# Antibody Fv mutants against an Lsr2 family protein

The target is an Lsr2 family protein from Microbacteriaceae, and the binder is an antibody Fv.

Target sequence: MARKVVTTLVDDIDGTQIEEGQGETVPFALDGVNYEIDLSDDNAAKLRTALEDYVDKGRRVGRATTGKGAPRRSAGSAPKQDLSAAREWLREHGHKVSERGRISADLLEEYRAATS

Starting Fv: VH: DVQLQESGPSLVKPSQTLSLTCSVTGDSVTSQLWSWIRKFPGNRLEYMGYVRNDGSTYYNPSLKSRISITRDTSKNQYYLDLNSVTTEDTATYYCANGNLQYWGQGTLVTVSA VL: DIVLTQSPATLSVTPGNSVSLSCRASQSVYTALHWYQQKSHESPRLLIKAASTLLSGIPSRFSGSGSGTDFTLSINSVETEDFGMYFCQQGASHLETFGGGTKLEIK

Predicted complex (target, then binder):
Amino acid sequence: MARKVVTTLVDDIDGTQIEEGQGETVPFALDGVNYEIDLSDDNAAKLRTALEDYVDKGRRVGRATTGKGAPRRSAGSAPKQDLSAAREWLREHGHKVSERGRISADLLEEYRAATS
Amino acid sequence: DVQLQESGPSLVKPSQTLSLTCSVTGDSVTSQLWSWIRKFPGNRLEYMGYVRNDGSTYYNPSLKSRISITRDTSKNQYYLDLNSVTTEDTATYYCANGNLQYWGQGTLVTVSA
Amino acid sequence: DIVLTQSPATLSVTPGNSVSLSCRASQSVYTALHWYQQKSHESPRLLIKAASTLLSGIPSRFSGSGSGTDFTLSINSVETEDFGMYFCQQGASHLETFGGGTKLEIK
């Protein structure tokens, strides 16, 4: 007896069902956060079209660069979920932090050292 | 099987609002993106706009001030309203699903005095 | 607006011969280019999606190729039921657009 699992992909933007062998999962990043999104062929093209000017004008980065252009570390731009968790943890551990806005690098280092 | 059927008037006077209904069977109007397309005399097709599964809409910029696309989930229908029509809006109007695989039969709407 | 230019405007062919229809986009549409057939008094019928994927129920004599800006619909051994209008359509922008069409007619 053989078992067959049929997975039906759904476009994450509009709920369109994606037929087997069609569509794609597109990785992208923004502000140091990596995402994946399941898209129909049309919506994958729409994403690329929307970003076309930025890709055309942007500098392609394939490897870490030396000198002034290289990211010093990933401490400057945390994911939204990480910042919410960081604020909650810092408040629970006796720190005063704002409800919104930036968290100091010293406090973020404390959070990350305690949760790694 | 998804099936779509346009309904509405075949004749509309200039300056009035053209209102069409698309009845959907075989799928929920909230399950995917739904479109309106029209075909002018001379075989030119124009994409008019859509309503998404979350209720958000997109309208062709050339129609933006005149077009509205809405839906009624209890009737499983979605609608086209085109305000201030002129004779240049005379066309066959189609409803279709998001990937334009399933189309209605089309309804000819003539705009004349 | 992404402009799709179809050529030729009219293509006369004897049944049994093969033809190719061209669609060119004013900017890249990647593979989001689709082909439709429309016969008189009928709704458009999707033949090829995403440049090259043949829809279920469409005869295998139809095929599509291309990516980016240059696309081709091919019909091998045209049959009498194939005569009619053919349109390309792009889905690479929210304002989806259609080509002006190619009329395939009997020679």
């Amino acid at each position: 007896m053989a078992r067959k699992v049929v997975t039906t992909l759904v476009d994450d933007i509009d709920g369109t069902q994606i037929e087997e062998g069609q569509g794609e999962t597109v990785p992208f990043a923004l502000d140091g956060v990596n995402y994946e999104i399941d898209l129909s062929d049309d919506n994958a093209a729409k994403l690329r079209t929307a970003l076309e000017d930025y890709v055309d004008k942007g500098r392609r980065v394939g490897r870490a660069t030396t000198g002034k252009g290289a990211p010093r570390r990933s401490a400057g731009s945390a994911p939204k979920q990480d910042l919410s968790a960081a604020r909650e943890w810092l408040r629970e551990h006796g720190h005063k932090v704002s409800e919104r806005g930036r968290i100091s690098a010293d406090l973020l280092e404390e959070y990350r050292a305690a949760t790694s | 099987d998804v099936q779509l059927q346009e309904s509405g008037p075949s004749l509309v006077k200039p300056s009035q609002t053209l209102s069409l209904t698309c009845s959907v069977t075989g799928d929920s109007v909230t399950s995917q993106l739904w479109s309106w397309i029209r075909k002018f005399p001379g075989n030119r097709l124009e994409y008019m706009g859509y309503v998404r599964n979350d209720g958000s809409t997109y309208y062709n910029p050339s129609l933006k001030s005149r077009i509205s696309i809405t839906r009624d989930t209890s009737k499983n229908q979605y609608y086209l309203d085109l305000n201030s029509v002129t004779t240049e809006d005379t066309a066959t109007y189609y409803c279709a699903n998001g990937n334009l695989q399933y189309w209605g039969q089309g309804t000819l709407v003539t705009v004349s005095a | 607006d992404i402009v799709l230019t179809q050529s030729p405007a009219t293509l006369s062919v004897t049944p049994g011969n093969s033809v190719s229809l061209s669609c060119r986009a004013s900017q890249s549409v990647y593979t989001a280019l689709h082909w439709y057939q429309q016969k008189s008094h009928e709704s458009p019928r999707l033949l090829i999606k995403a440049a090259s994927t043949l829809l279920s129920g469409i005869p295998s004599r139809f095929s599509g190729s291309g990516s980016g800006t240059d696309f081709t619909l091919s019909i091998n051994s045209v049959e009498t039921e194939d005569f009619g209008m053919y349109f390309c359509q792009q889905g690479a922008s929210h304002l989806e657009t259609f080509g002006g069409g190619t009329k395939l007619e009997i020679k």

The site combines a helical face (D41, D42, N43, A45, K46, R48, T49, E52) with loop residues I13 to T16 and Q22. Binder residues are marked HC (heavy chain) or LC (light chain), and target residues have no prefix. Numbering is sequential along each chain.

Initially, the LC covers the helical face while HC N53 reaches D14. Each mutant derives from the best design so far, called the parent. All structures and binding outcomes here are computed, not measured.

## HC L33→T and LC Q27→R

As a variant of the starting design, HC L33→T with LC Q27→R is a much stronger predicted binder. In CDR-L1, LC Q27 only brushes T49 and E52, whereas the longer, positive arginine forms a salt bridge with E52. HC 33 grazes D14 both before and after. The bridge is the likelier cause, though it is not tested alone. This mutant becomes the parent.

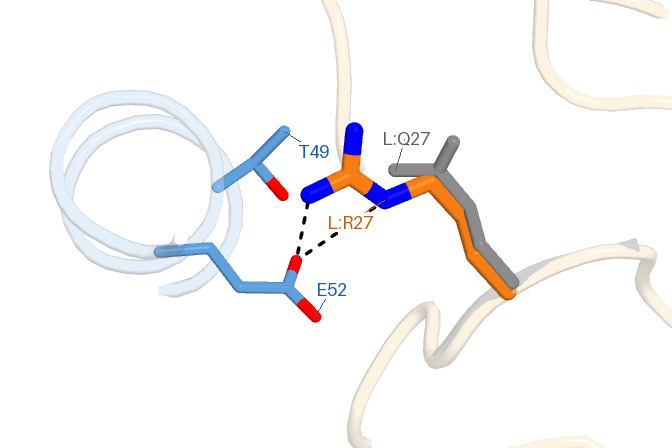
LC Q27→R near T49 and E52, with the old side chain gray, the new one orange and target residues blue. Here and below, any dashes link polar atoms that lie close in one sampled model; only those that persist from model to model count as bonds in the text.

## HC N53→S and LC G91→Y

The HC N53→S, LC G91→Y mutant is expected to bind far less strongly, and no reliable pose emerges. In the parent, HC N53 in CDR-H2 hydrogen-bonds to the D14 backbone, and the backbone of LC G91 in CDR-L3 bonds to K46. A tyrosine ring may not fit where glycine allows so close an approach.

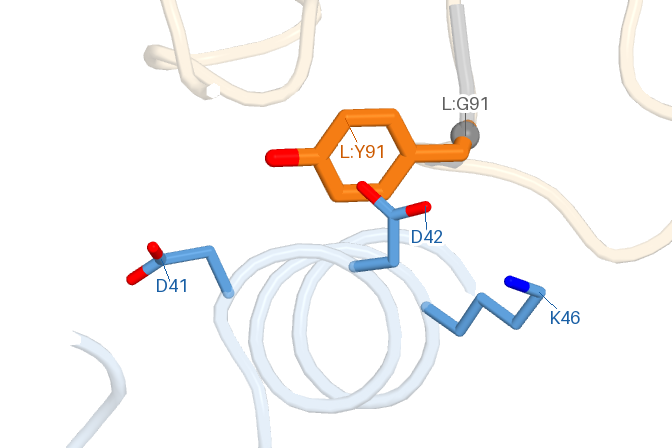
LC G91→Y laid onto the parent's pose, with D41, D42 and K46.

## HC T33→S, LC Y30→E and LC H34→R

For HC T33→S, LC Y30→E and LC H34→R, the predicted binding outlook is strongly negative, with no dependable pose. The parent's LC Y30 lies against A45 and R48, and LC H34 hydrogen-bonds to D42. Glutamate lacks the ring's flat surface, and arginine may be too long despite its suitable charge. HC T33→S trims a marginal D14 contact.

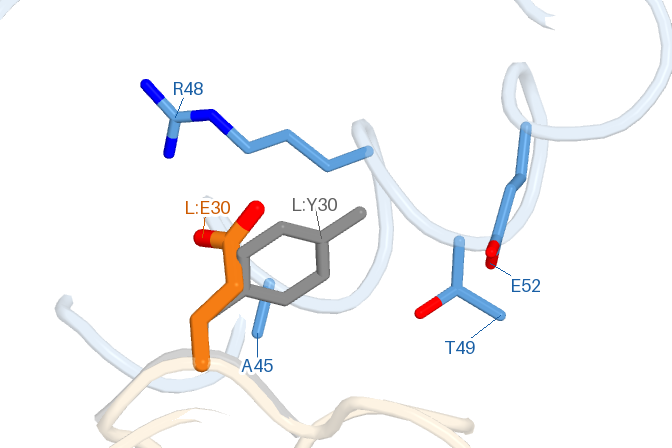
LC Y30→E overlaid on the parent's pose, with A45, R48, T49 and E52.

## LC V29→I and LC H34→D

The modelled effect of LC V29→I with LC H34→D is a large reduction in binding, and placement becomes uncertain. LC V29 hardly reaches A45, and isoleucine is a modest enlargement. Aspartate seems the greater liability, since it replaces the hydrogen-bond partner of D42 with a like charge.

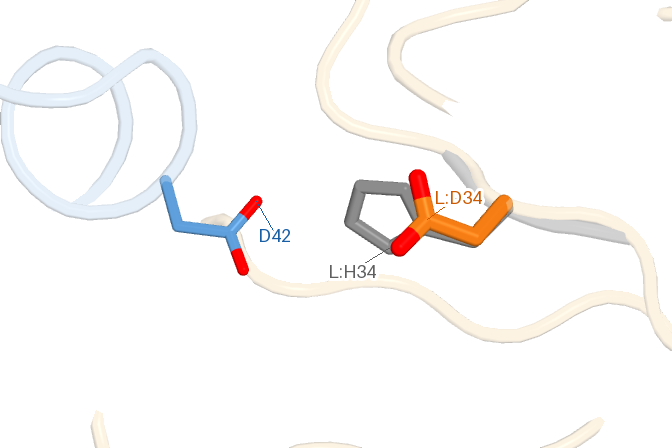
LC H34→D superimposed on the parent's pose beside D42.

## HC S31→N, HC T33→N and LC G91→Q

With HC S31→N, HC T33→N and LC G91→Q, the target is predicted to be engaged far worse than by the parent. The two CDR-H1 positions only skim the loop around D14. Without a trustworthy pose the cause is unclear, but glutamine, like tyrosine, could crowd the LC G91 backbone contact with K46.

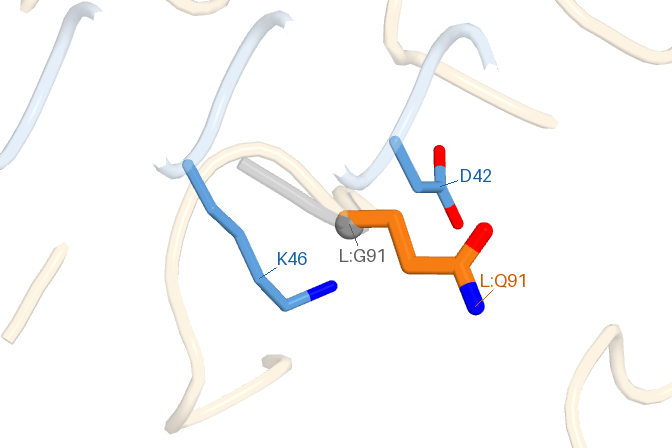
LC G91→Q laid onto the parent's pose, with D42 and K46.

## HC T33→D, LC V29→L and LC Y30→L

With HC T33→D, LC V29→L and LC Y30→L, the predicted grip loosens sharply and no convincing pose remains. Aspartate brings negative charge near D14, while the leucines enlarge LC 29 and remove the ring covering A45 and R48. Any of these could contribute.

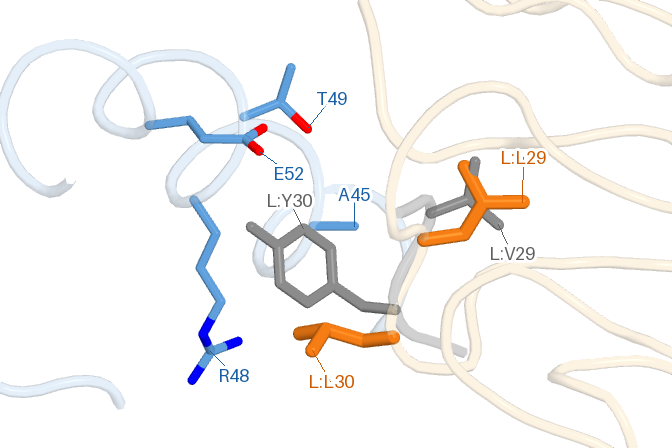
LC Y30→L and LC V29→L overlaid on the parent's pose, with A45, R48, T49 and E52.

## LC A32→G and LC K49→R

As a variant of the parent, LC A32→G with LC K49→R is a weaker predicted binder. LC A32 rests against D42, whereas glycine only grazes D42 and A45. At framework position LC 49, lysine's salt bridge to E19 gives way to an arginine bridge to D42. That exchange apparently does not compensate for the lost methyl packing, and may itself be costly.

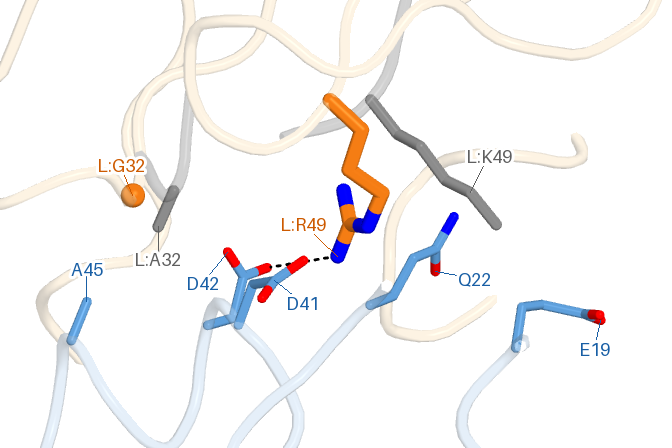
LC K49→R and LC A32→G, with E19, Q22, D41, D42 and A45.

## HC T33→F and LC V29→K

The HC T33→F, LC V29→K mutant is predicted to bind much less strongly and has no reliable pose. The original residues scarcely meet D14 and A45 respectively, so lost contacts explain little. Phenylalanine may crowd the target loop, or lysine may disturb CDR-L1, where position 29 usually points inward.

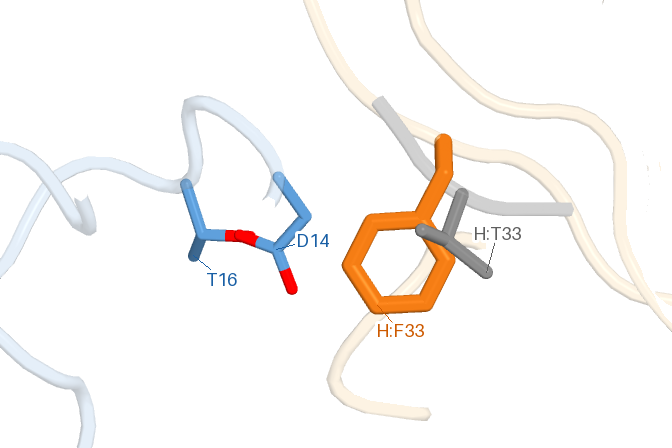
HC T33→F near D14 and T16.

## LC V29→A and LC Y30→M

For LC V29→A with LC Y30→M, the computed binding outlook is strongly negative, and the Fv cannot be placed with confidence. Alanine may leave CDR-L1 less well supported, while flexible methionine may cover A45 and R48 less effectively than a rigid ring.

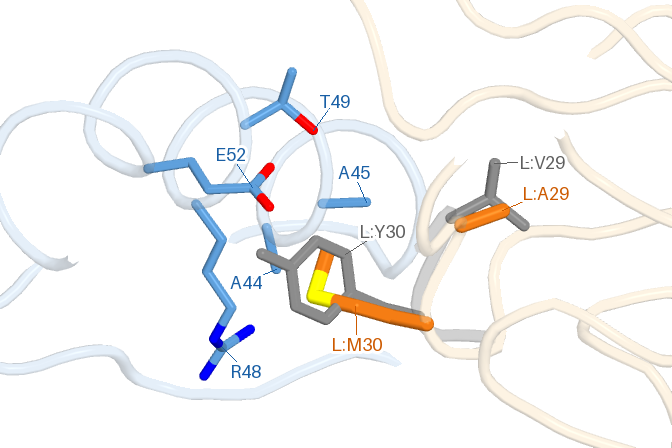
LC Y30→M and LC V29→A laid onto the parent's pose, with A44, A45, R48, T49 and E52.

## HC S31→D, LC R27→L and LC S93→Q

The predicted effect of HC S31→D, LC R27→L and LC S93→Q is a large reduction in binding. Leucine loses the E52 salt bridge and finds no lasting contact, the most evident explanation. HC D31 still brushes G15 but no longer D14, and LC Q93 adds only a glancing T49 contact to the one with K46.

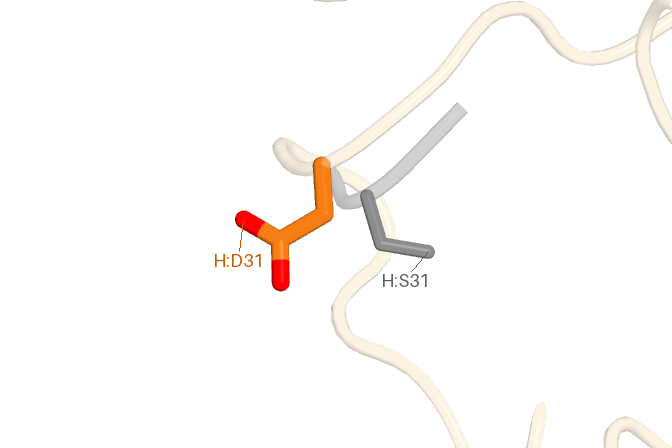
HC S31→D, with no target residue close enough to be drawn.

## LC A50→S and LC T53→N

With LC A50→S and LC T53→N in CDR-L2, the target is predicted to be engaged better than by the parent. Serine keeps alanine's packing against D41 and adds a hydrogen bond to it. LC 53 rests against Q22 either way, so the small hydroxyl probably supplies the gain. Both mutations carry forward.

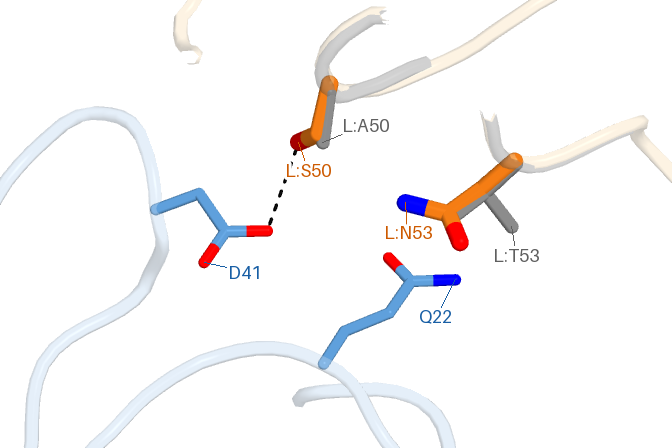
LC A50→S and LC T53→N near D41 and Q22, with the old binder laid onto the new pose.

## LC Y30→F and LC S93→N

With LC Y30→F and LC S93→N, the predicted grip neither tightens nor loosens appreciably. Phenylalanine covers A45 and R48 as tyrosine does, and LC 93 still just brushes K46. The ring thus seems to matter more than its hydroxyl here. The parent is retained.

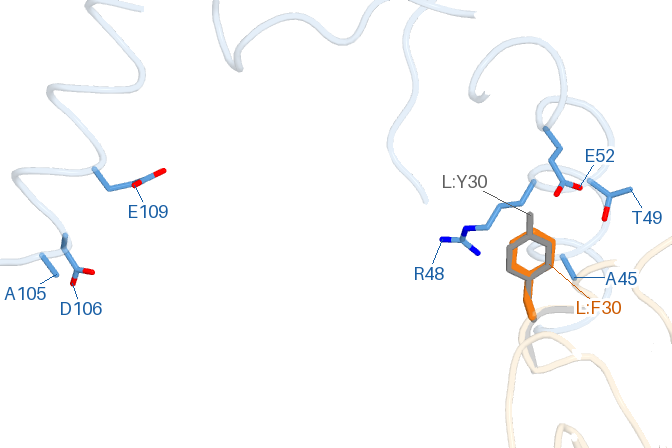
LC Y30→F with A45, R48, T49, E52, A105, D106 and E109.

## LC Y30→A and LC S93→I

As a variant of the parent, LC Y30→A with LC S93→I is a much weaker predicted binder. Alanine loses touch with the target, while isoleucine gains packing against T49. Elsewhere, HC T33 replaces HC N53 in bonding to the D14 backbone, LC A92 gains a backbone bond with K46, and LC N53 leaves Q22. The gains apparently cannot replace the ring.

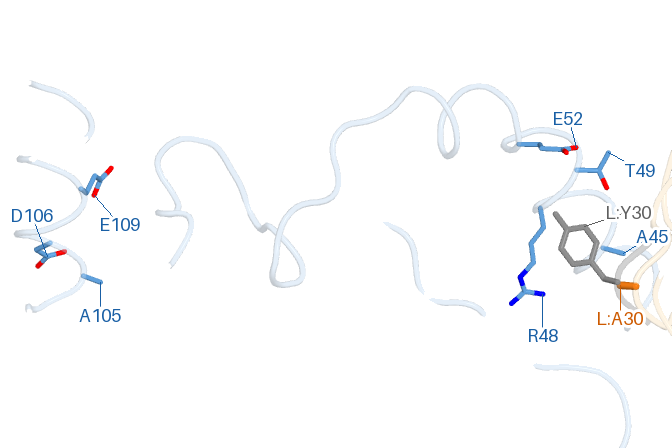
LC Y30→A with A45, R48, T49, E52, A105, D106 and E109.

## HC Q32→F, HC N53→G and LC S93→T

The HC Q32→F, HC N53→G, LC S93→T mutant is predicted to bind more strongly. Where HC Q32 only grazes D14, phenylalanine lies against G15 and T16 and makes a backbone-to-backbone hydrogen bond with D14. HC G53 gives up its D14 contacts, but HC T33 gains a hydrogen bond there. LC T93 lightly touches K46 and T49. CDR-H1 appears to take over the loop from CDR-H2, though no mutation is isolated. This mutant becomes the parent.

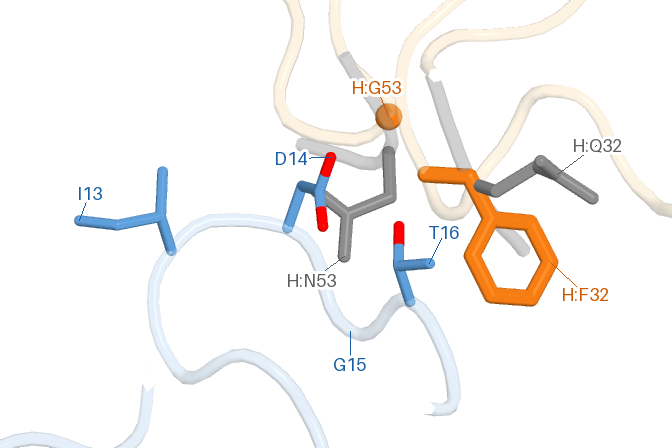
HC Q32→F and HC N53→G beside I13, D14, G15 and T16.

## LC R27→K and LC Y30→N

For LC R27→K with LC Y30→N, the predicted binding outlook is strongly negative. Lysine preserves the E52 salt bridge. In this parent, LC Y30 also hydrogen-bonds to E52, and asparagine loses that bond along with most of the packing against A45 and R48. The missing tyrosine is the likelier cause.

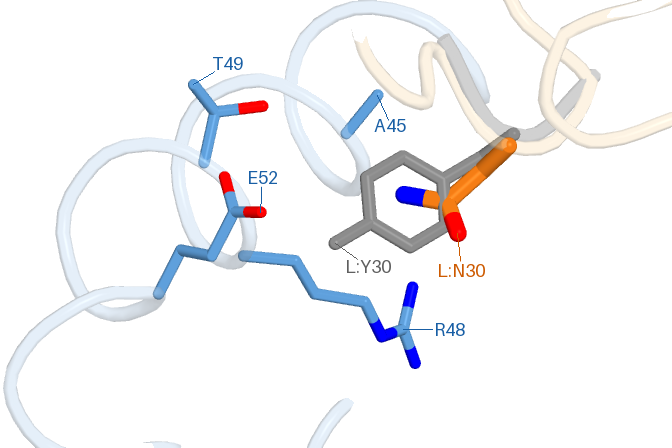
LC Y30→N with A45, R48, T49 and E52.

## HC S31→Y and LC A92→Y

The modelled effect of HC S31→Y with LC A92→Y is a large reduction in binding, with no dependable pose. HC S31 only skims D14, but LC A92 sits close enough to hydrogen-bond to T49 through its backbone. A ring at either position could obstruct the approach.

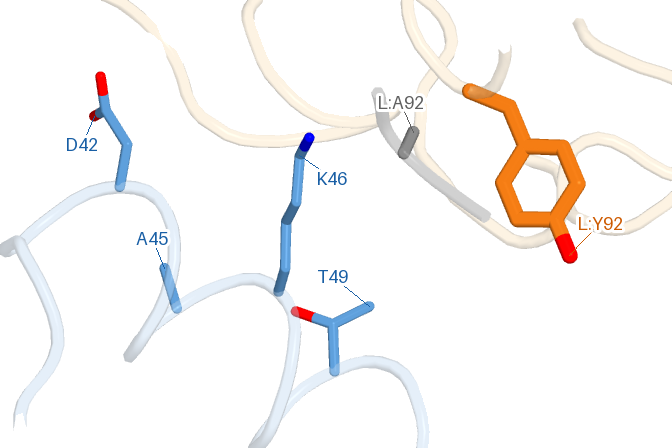
LC A92→Y with D42, A45, K46 and T49.

## HC F32→L and LC S50→Y

With HC F32→L and LC S50→Y, the target is predicted to be engaged far worse than by the parent, and placement is uncertain. Leucine removes the flat surface lying against G15 and T16, and tyrosine may be too large for serine's place beside D41. Their effects cannot be separated.

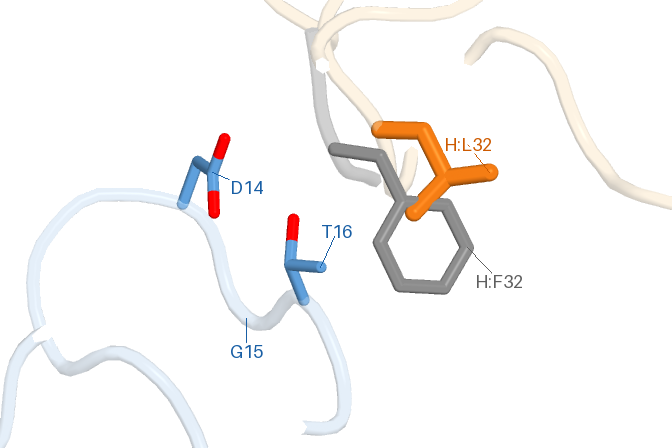
HC F32→L overlaid on the parent's pose, with D14, G15 and T16.

## The resulting design

The best design carries HC Q32→F, HC L33→T, HC N53→G, LC Q27→R, LC A50→S, LC T53→N and LC S93→T. It is predicted to bind far better than the starting Fv, with moderate confidence in the interface.

Final Fv: VH: DVQLQESGPSLVKPSQTLSLTCSVTGDSVTSFTWSWIRKFPGNRLEYMGYVRGDGSTYYNPSLKSRISITRDTSKNQYYLDLNSVTTEDTATYYCANGNLQYWGQGTLVTVSA VL: DIVLTQSPATLSVTPGNSVSLSCRASRSVYTALHWYQQKSHESPRLLIKSASNLLSGIPSRFSGSGSGTDFTLSINSVETEDFGMYFCQQGATHLETFGGGTKLEIK

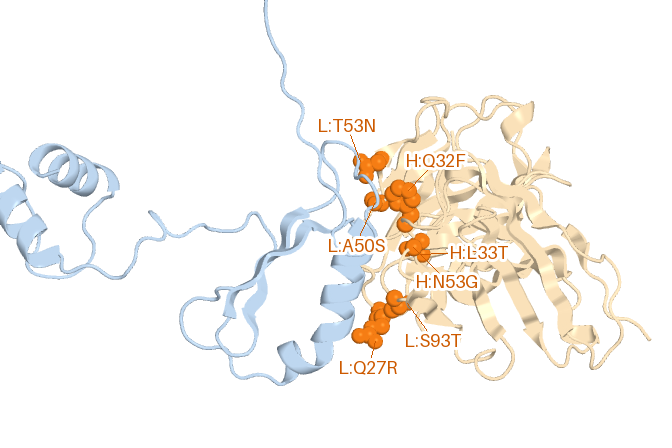
The final complex, with the target pale blue, the binder pale orange and side chains that differ from the start as orange spheres.

## What the predictions favor

On the helical face, the predictions favor a positive side chain at LC 27 for E52 and an aromatic ring at LC 30 over A45 and R48. The acidic pair suits a small hydroxyl at LC 50 for D41, with LC A32 and LC H34 against D42. Small residues at LC 91 and LC 92 let the backbone bond to K46 and T49. LC H94 and LC E96 also engage K46, although the glutamate lies near the like-charged D42 and neither position is varied.

On the loops, the favored arrangement is HC F32 against G15 and T16, HC T33 bonding to D14, and LC N53 against Q22.

The predictions argue against losing the LC 30 ring or LC 27 charge, adding bulk at LC 50, LC 91 or LC 92, and introducing acids beside D14 or D42. Every mutant that replaces LC V29 or LC H34 also fares poorly. Since mutations always come in groups, these preferences remain inferences.